# A minibinder against a bacterial acylphosphatase

Our target was an acylphosphatase from Roseobacteraceae, a member of a family of small enzymes that hydrolyze acyl phosphates. The site comprised two helices with a hydrophobic patch and charged borders, a loop, and an exposed strand edge.

Target sequence: MSEIMSARIHLTGHVESPDFPRWIARHAHKLGLDHVTTEQVPSGLQVTAVGAEEMLQALALGMSLGPESVLVETMTITTAACARQGR

Starting minibinder, 92 residues: QSFEEILREVAEKLGLSPEVEKAFAGQNLEGRLEKLEENAKNGKEVTIPPNPSKEILRIIFSQISEDIFARFFLELTRAFKAQKRKEEAAAQ

Co-folded model of the target and the binder:
């Protein structure tokens, strides 16, 4: 089938609300994503997740707009194939 | 099929009000999806400056649930990608 992708997403702006990591986890779960992590860092919030490309894109698109308790000024994303198939 | 038609069809499927649909339409979701597609194809880091207004967020989050919000972006992303595949096939 399609490869499993990993995504690393960095969000800047007014993103310190403790509701935001919980909101992200709920949405990632609805999208069937795995290994979801969030980490507050001095420059913002770092998010990782693993799953189908379209689900990662849906998560990223949604995070850029919500929830109401945050205001995302920039979102930076890098994705890579996660599976090690063949050589 | 235009992105505006895709957005309207998804909004209708999910029962979104015209006010919520208009709020989403003003967020350049097509441009954001194109950048996400560039990232997926090239592995290049992409930066999206969404920076929505608080009024737009209030309209959206006062009228739709978290579940509908997630479904909207899932359906929109799927429809966008399906349309891109059709366009690529037609260009052969």

All structures and binding outcomes here came from a predictive model, and none was measured. Each variant was built on, and compared with, the best design up to that point, which I will call the working design.

## The helical face and its rim

We began with valine in place of binder Ala70, which rested against target His27 and Lys30. This variant outperformed the start in silico and became the working design. Valine kept both neighbors and also reached target Leu31, so its extra methyl groups probably filled some hydrophobic space.

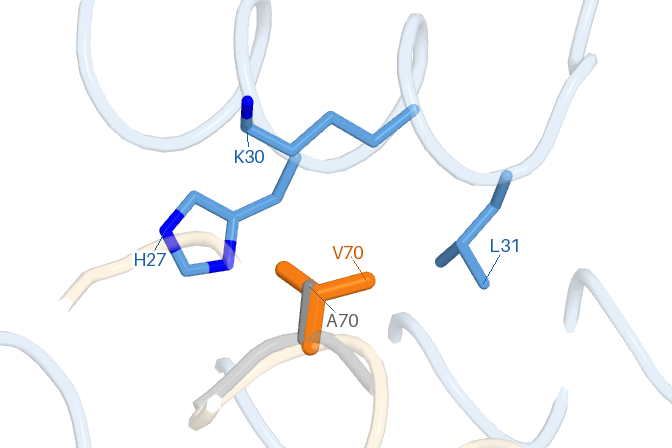
Valine in place of binder Ala70 beside target His27, Lys30 and Leu31, with the old side chain gray, the new one orange and the target residues blue. Throughout, dashed lines are the polar contacts of just the one model drawn; the discussion ignores those that don't recur across predictions.

Next came asparagine in place of binder Ala40, which touched target Glu53, and isoleucine in place of binder Leu74, which touched target Leu31 and Met55. Computed binding went down sharply, and both were discarded. Asparagine had no stable partner, while isoleucine kept leucine's. Both suit a helix less well than the residues they replaced, which may have mattered, but we cannot divide the blame.

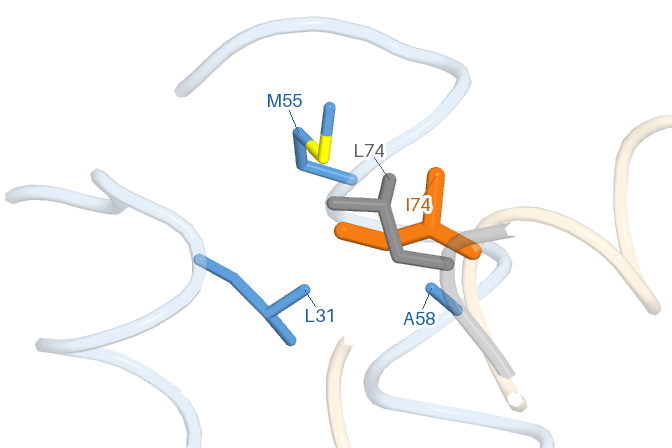
Isoleucine in place of binder Leu74, with target Leu31, Met55 and Ala58.

Binder Asp67 formed a salt bridge with target Lys30, and binder Lys81 engaged target Glu53, Glu54 and Gln57. Glutamate in place of Asp67, with arginine in place of Lys81, left predicted binding about level, and neither was kept. Glutamate only grazed the target lysine, while arginine retained all three partners. Preserving both charges may have been enough.

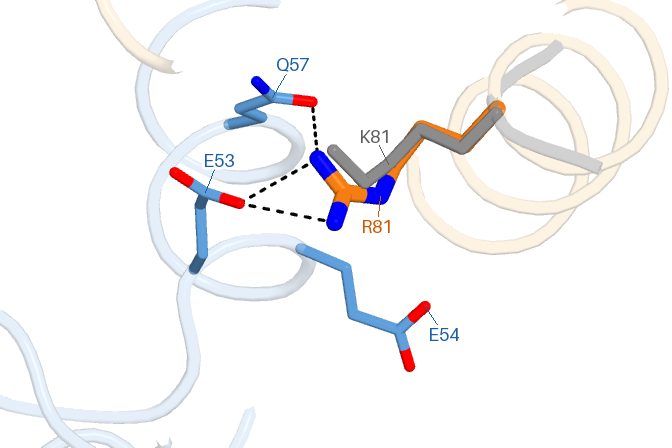
Arginine in place of binder Lys81, with target Glu53, Glu54 and Gln57.

At the rim, binder Asn39 hydrogen-bonded to target Thr79 and the backbone of target Ile77. The calculation was indifferent to glutamine in place of Asn39, so the working design stood. The longer amide lay along target Ile77, Thr78 and Thr79 but kept only the Thr79 bond, apparently an even trade.

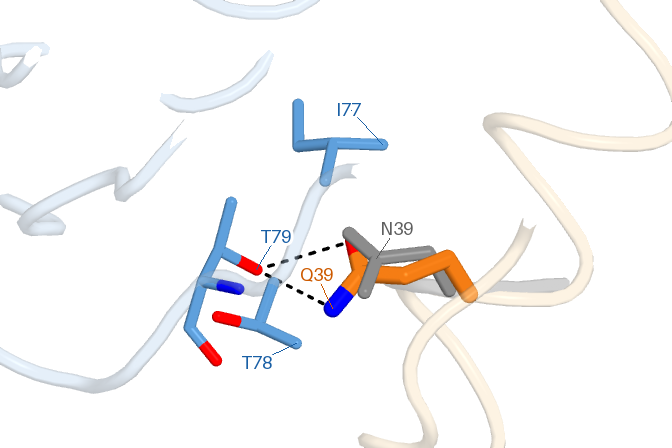
Glutamine in place of binder Asn39, with target Ile77, Thr78 and Thr79.

Another variant put tyrosine in place of binder Ala40, next to target Glu53, and phenylalanine in place of binder Leu57, next to target Leu65. Computed binding hardly moved, and the pair was set aside. Both kept their neighbors, and tyrosine also touched target Met5 and hydrogen-bonded to target Glu3. Such peripheral contacts may be worth little.

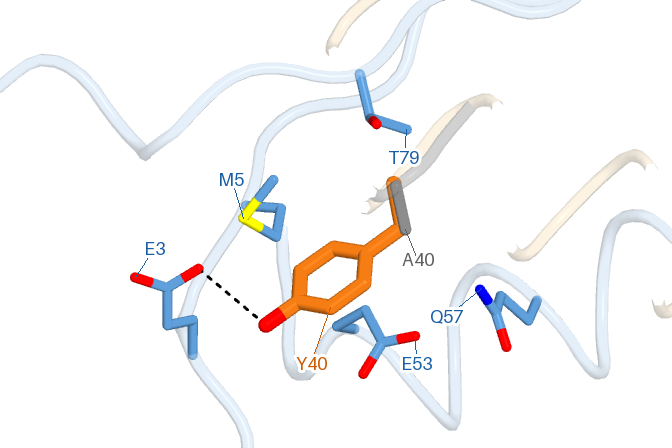
Tyrosine in place of binder Ala40, with target Glu3, Met5, Glu53, Gln57 and Thr79.

## The hydrophobic center and the adjoining loop

Now consider asparagine in place of binder Phe73, whose ring covered target Leu61, Gly62 and Leu65. The change was predicted to strengthen binding and was carried forward. Asparagine touched only target Leu61, while binder Phe69 now reached target Leu65. Losing hydrophobic contact is usually costly, so the contacts do not readily explain this; perhaps the smaller residue let the neighboring ring settle better.

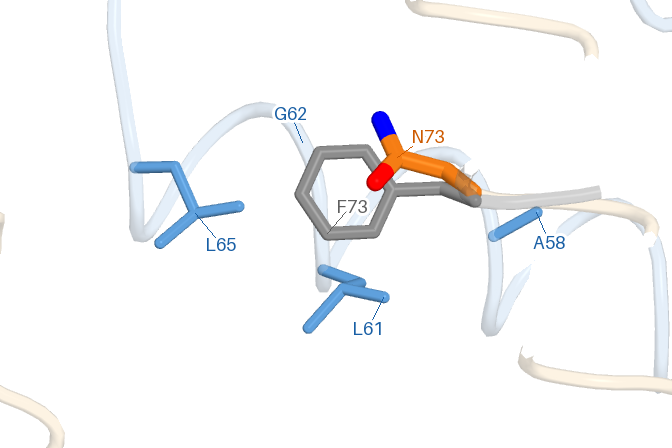
Asparagine in place of binder Phe73, with target Ala58, Leu61, Gly62 and Leu65.

Binder Phe69 thus lay against target Trp23, His27, Gly62 and Leu65, and binder Leu33 against target Leu61. With arginine in place of both Phe69 and Leu33, the variant underperformed badly in silico and was dropped. Binder Arg33 had no lasting contact, binder Arg69 only hydrogen-bonded to the backbone of target Gly66, and the binder shifted position. The likely trouble was bringing charges onto a largely nonpolar surface, though either change could have dominated.

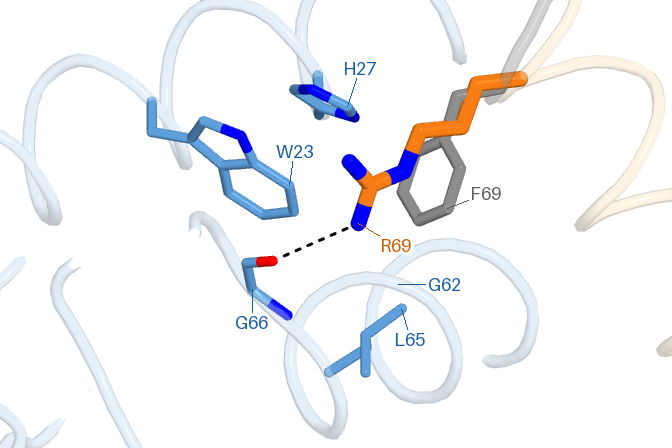
Arginine in place of binder Phe69, with target Trp23, His27, Gly62, Leu65 and Gly66.

Proline in place of binder Glu37 came together with glycine in place of binder Phe61. The glutamate had hydrogen-bonded to target Gln57, close to the like charge of target Glu53, and the ring had covered target Gly66 and Pro67. The calculation disfavored the pair, and it was rejected. Proline touched target Gln57, while glycine lost hold of the loop. The missing ring could account for this, as could placing two poor helix formers within helices.

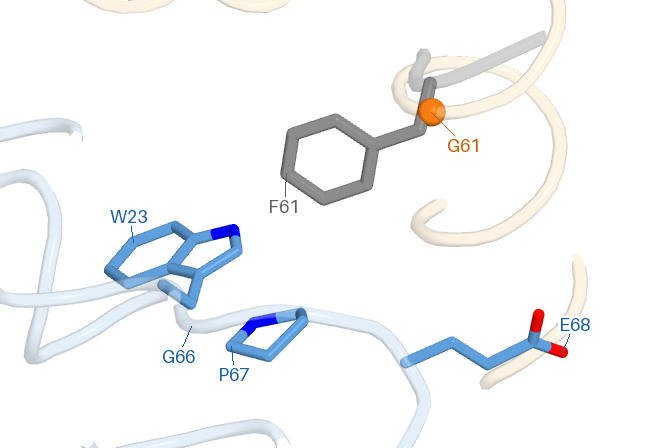
Glycine in place of binder Phe61, with target Trp23, Gly66, Pro67 and Glu68.

## Along the strand edge

From a binder loop, Glu45 leaned on target Thr76. Aspartate in place of Glu45 made no appreciable difference to predicted binding and was not adopted. The shorter side chain scarcely reached that threonine, suggesting that the contact mattered little.

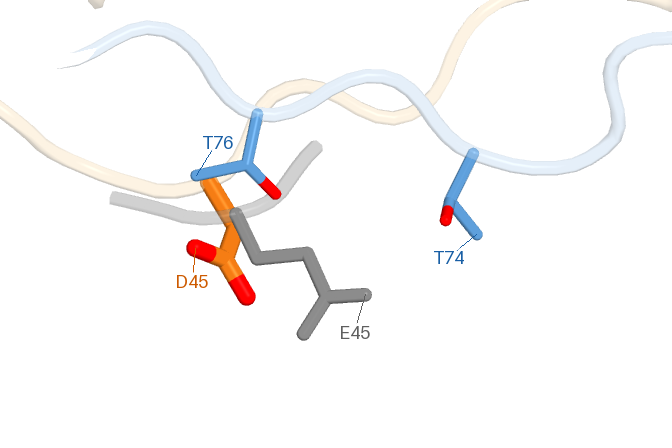
Aspartate in place of binder Glu45, with target Thr74 and Thr76.

What about phenylalanine in place of binder Arg32, which touched target Leu61 and Leu65 and hydrogen-bonded to target Ser64? It roughly matched the working design in silico, so arginine stayed. The ring lay against target Ala60, Leu61, Ser64 and Met75, while binder Leu33 and Leu36 lost touch with target Leu61. New nonpolar contact plausibly offset what was lost.

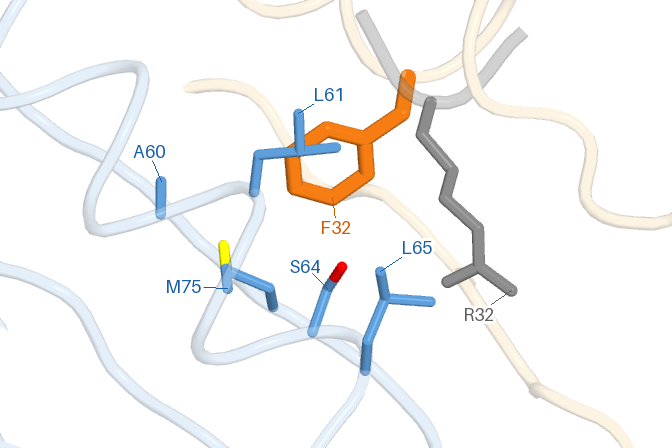
Phenylalanine in place of binder Arg32, with target Ala60, Leu61, Ser64, Leu65 and Met75.

Then came proline in place of binder Glu45, the neighbor of target Thr76, and glycine in place of binder Asn51, which at this stage only brushed target Ser64, Leu65 and Leu71. Computed binding held steady, and neither was retained. Proline skimmed target Thr76 through Thr78, and glycine made a backbone hydrogen bond with target Val72. A small loss and a small gain may have canceled.

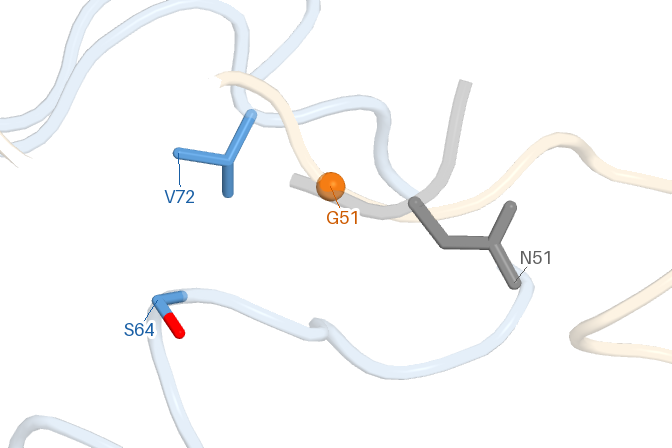
Glycine in place of binder Asn51, with target Ser64 and Val72 and the old binder overlaid on the new pose.

## The charged borders

Binder Lys54 hydrogen-bonded to the backbone of target Glu68. Proline in place of Lys54 was neutral in the calculation and went no further. The bond disappeared, as did a salt bridge from binder Arg58 to the same glutamate, so these links were probably dispensable. Proline is also often tolerated near the start of a helix, where this one sat.

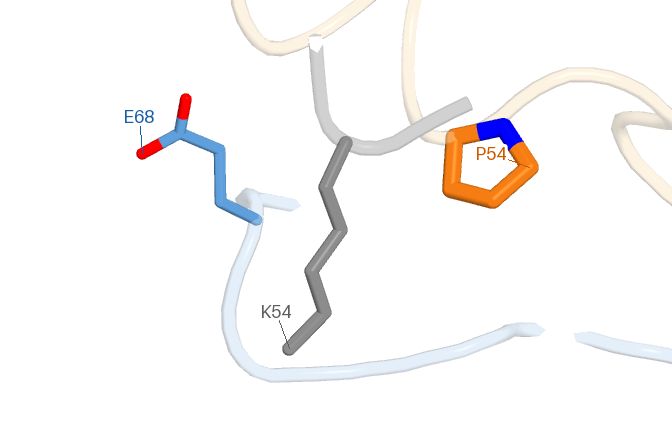
Proline in place of binder Lys54, with target Glu68.

Across the site, binder Arg78 formed a salt bridge with target Glu54, and binder Lys81 formed one with target Glu53. Valine in place of Arg78, with asparagine in place of Lys81, was predicted to weaken binding greatly, and the pair was abandoned. Valine hardly reached target Glu54, asparagine kept only a hydrogen bond to target Gln57, and the binder moved on the target. I infer that this acidic patch needed a positive partner, though the two changes were not separated.

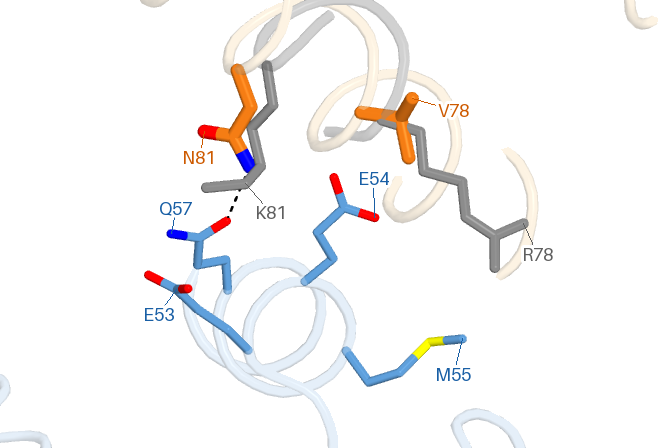
Valine in place of binder Arg78 and asparagine in place of binder Lys81, with target Glu53, Glu54, Met55 and Gln57.

## Across strand, loop and helix

In the binder's strand, Ile48 sat against target Met75. With lysine in place of Ile48, predicted binding was much the same, and isoleucine remained. Lysine lay against target Glu73 instead. Strand pairing depends on the backbone, which may explain the tolerance.

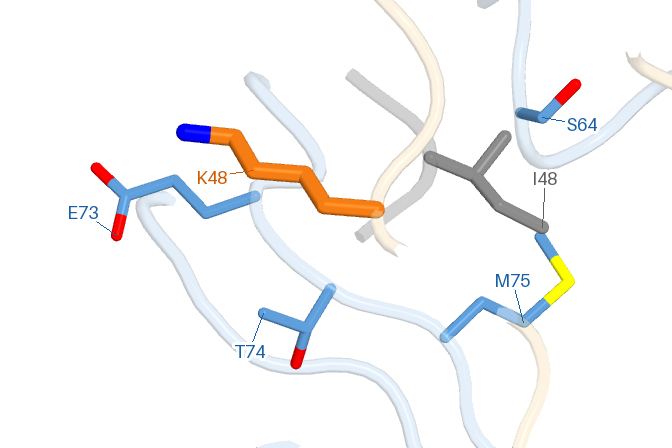
Lysine in place of binder Ile48, with target Ser64, Glu73, Thr74 and Met75.

Tyrosine in place of binder Phe61 added a hydroxyl to the ring covering target Gly66 and Pro67. It was neither favored nor disfavored by the calculation, and was not kept. Tyrosine preserved those contacts, reached target Glu68 and hydrogen-bonded to the backbone of target Gly66. The new bond may merely have replaced one with water.

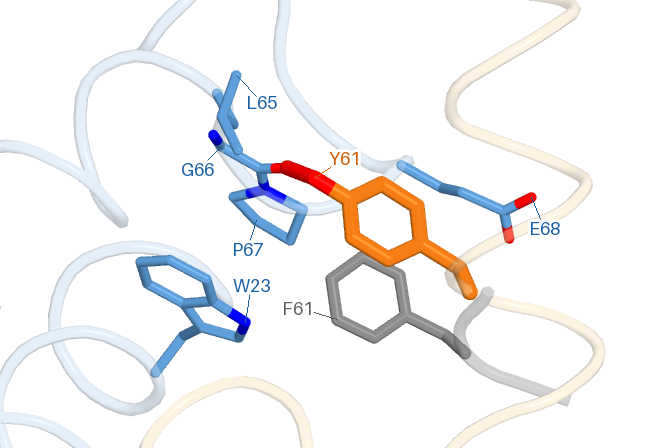
Tyrosine in place of binder Phe61, with target Trp23, Leu65, Gly66, Pro67 and Glu68.

Glutamine in place of binder Asn39 returned, now with alanine in place of binder Pro50. The asparagine had bonded to the backbone of target Ile77, and the proline had touched target Glu73. Computed binding went up, and both changes entered the working design. Glutamine contacted target Thr78 and hydrogen-bonded to target Thr79. Alanine touched target Ser64 and Val72 and formed a backbone hydrogen bond with target Glu73, while binder Thr47 and Asn51 gained bonds to the same strand.

Alanine has the backbone NH that proline lacks, so extended strand pairing is an attractive explanation. Glutamine alone had been neutral in an earlier working design, but alanine was never tried alone, so the credit stays with the pair.

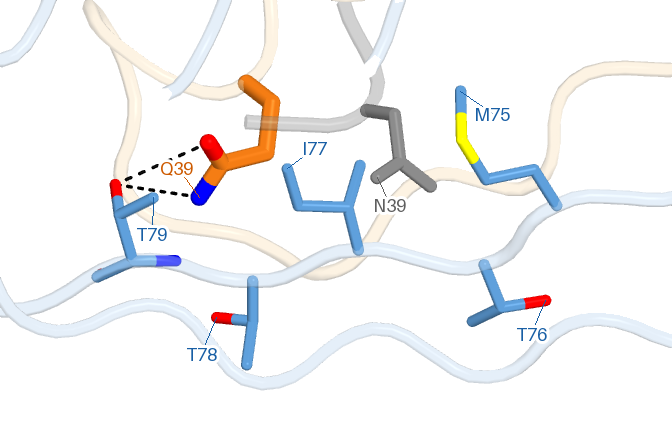
Glutamine in place of binder Asn39, with target Met75, Thr76, Ile77, Thr78 and Thr79.

Binder Val70 sat among target His27, Lys30 and Leu31. Aspartate in place of Val70 was strongly disfavored by the calculation, and valine was retained. No reliable arrangement of the complex emerged, so we have no new contacts to inspect. Burying a charge beside the target leucine may have cost more than the nearby lysine could repay.

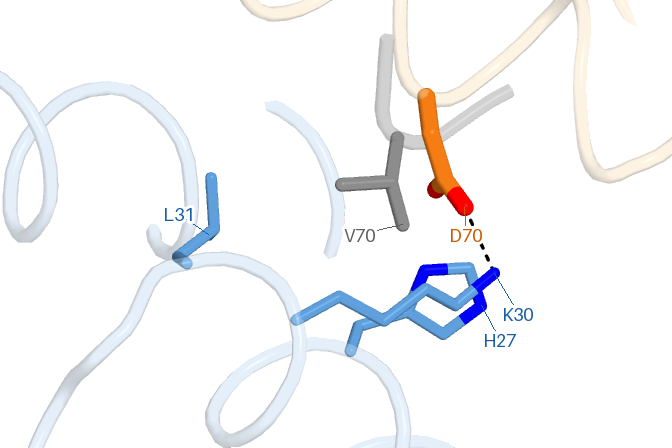
Aspartate in place of binder Val70, with target His27, Lys30 and Leu31.

## The whole interface

The best design overall carried glutamine in place of Asn39, alanine in place of Pro50, valine in place of Ala70 and asparagine in place of Phe73. It far outperformed the start in silico, and its interface was predicted with confidence.

Final sequence: QSFEEILREVAEKLGLSPEVEKAFAGQNLEGRLEKLEEQAKNGKEVTIPANPSKEILRIIFSQISEDIFVRFNLELTRAFKAQKRKEEAAAQ

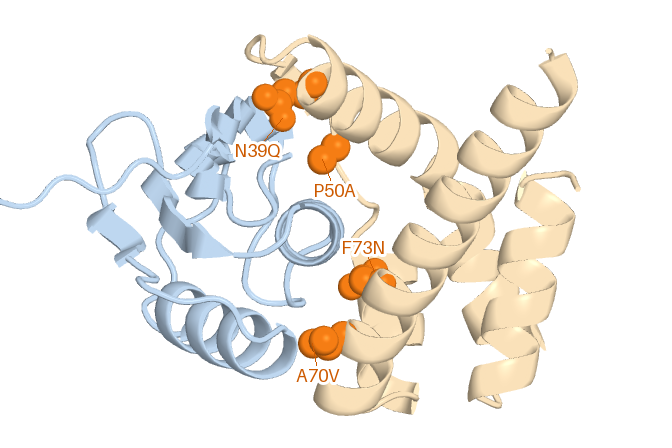
The final complex, with the target pale blue, the binder pale orange and the side chains that differ from the start as orange spheres.

So what did this target want? On its helical face, the predictions favored a small hydrophobic residue at binder position 70, with valine ahead of alanine, and asparagine over a bulky ring at 73. Paired changes suggested keeping binder Phe69 and Leu33 nonpolar, leucine at 74, an aromatic ring at 61, and positive side chains at 78 and 81 facing target Glu54 and Glu53. Along the target's strand edge, the predictions favored backbone pairing, with binder Ala50 and Gln39 together.

Binder positions 32, 45, 48 and 54 accepted the replacements tried without predicted gain. What the calculations argued against was charge on the hydrophobic patch, removal of both salt bridges to the acidic patch and, more tentatively, poor helix formers within the contacting helices.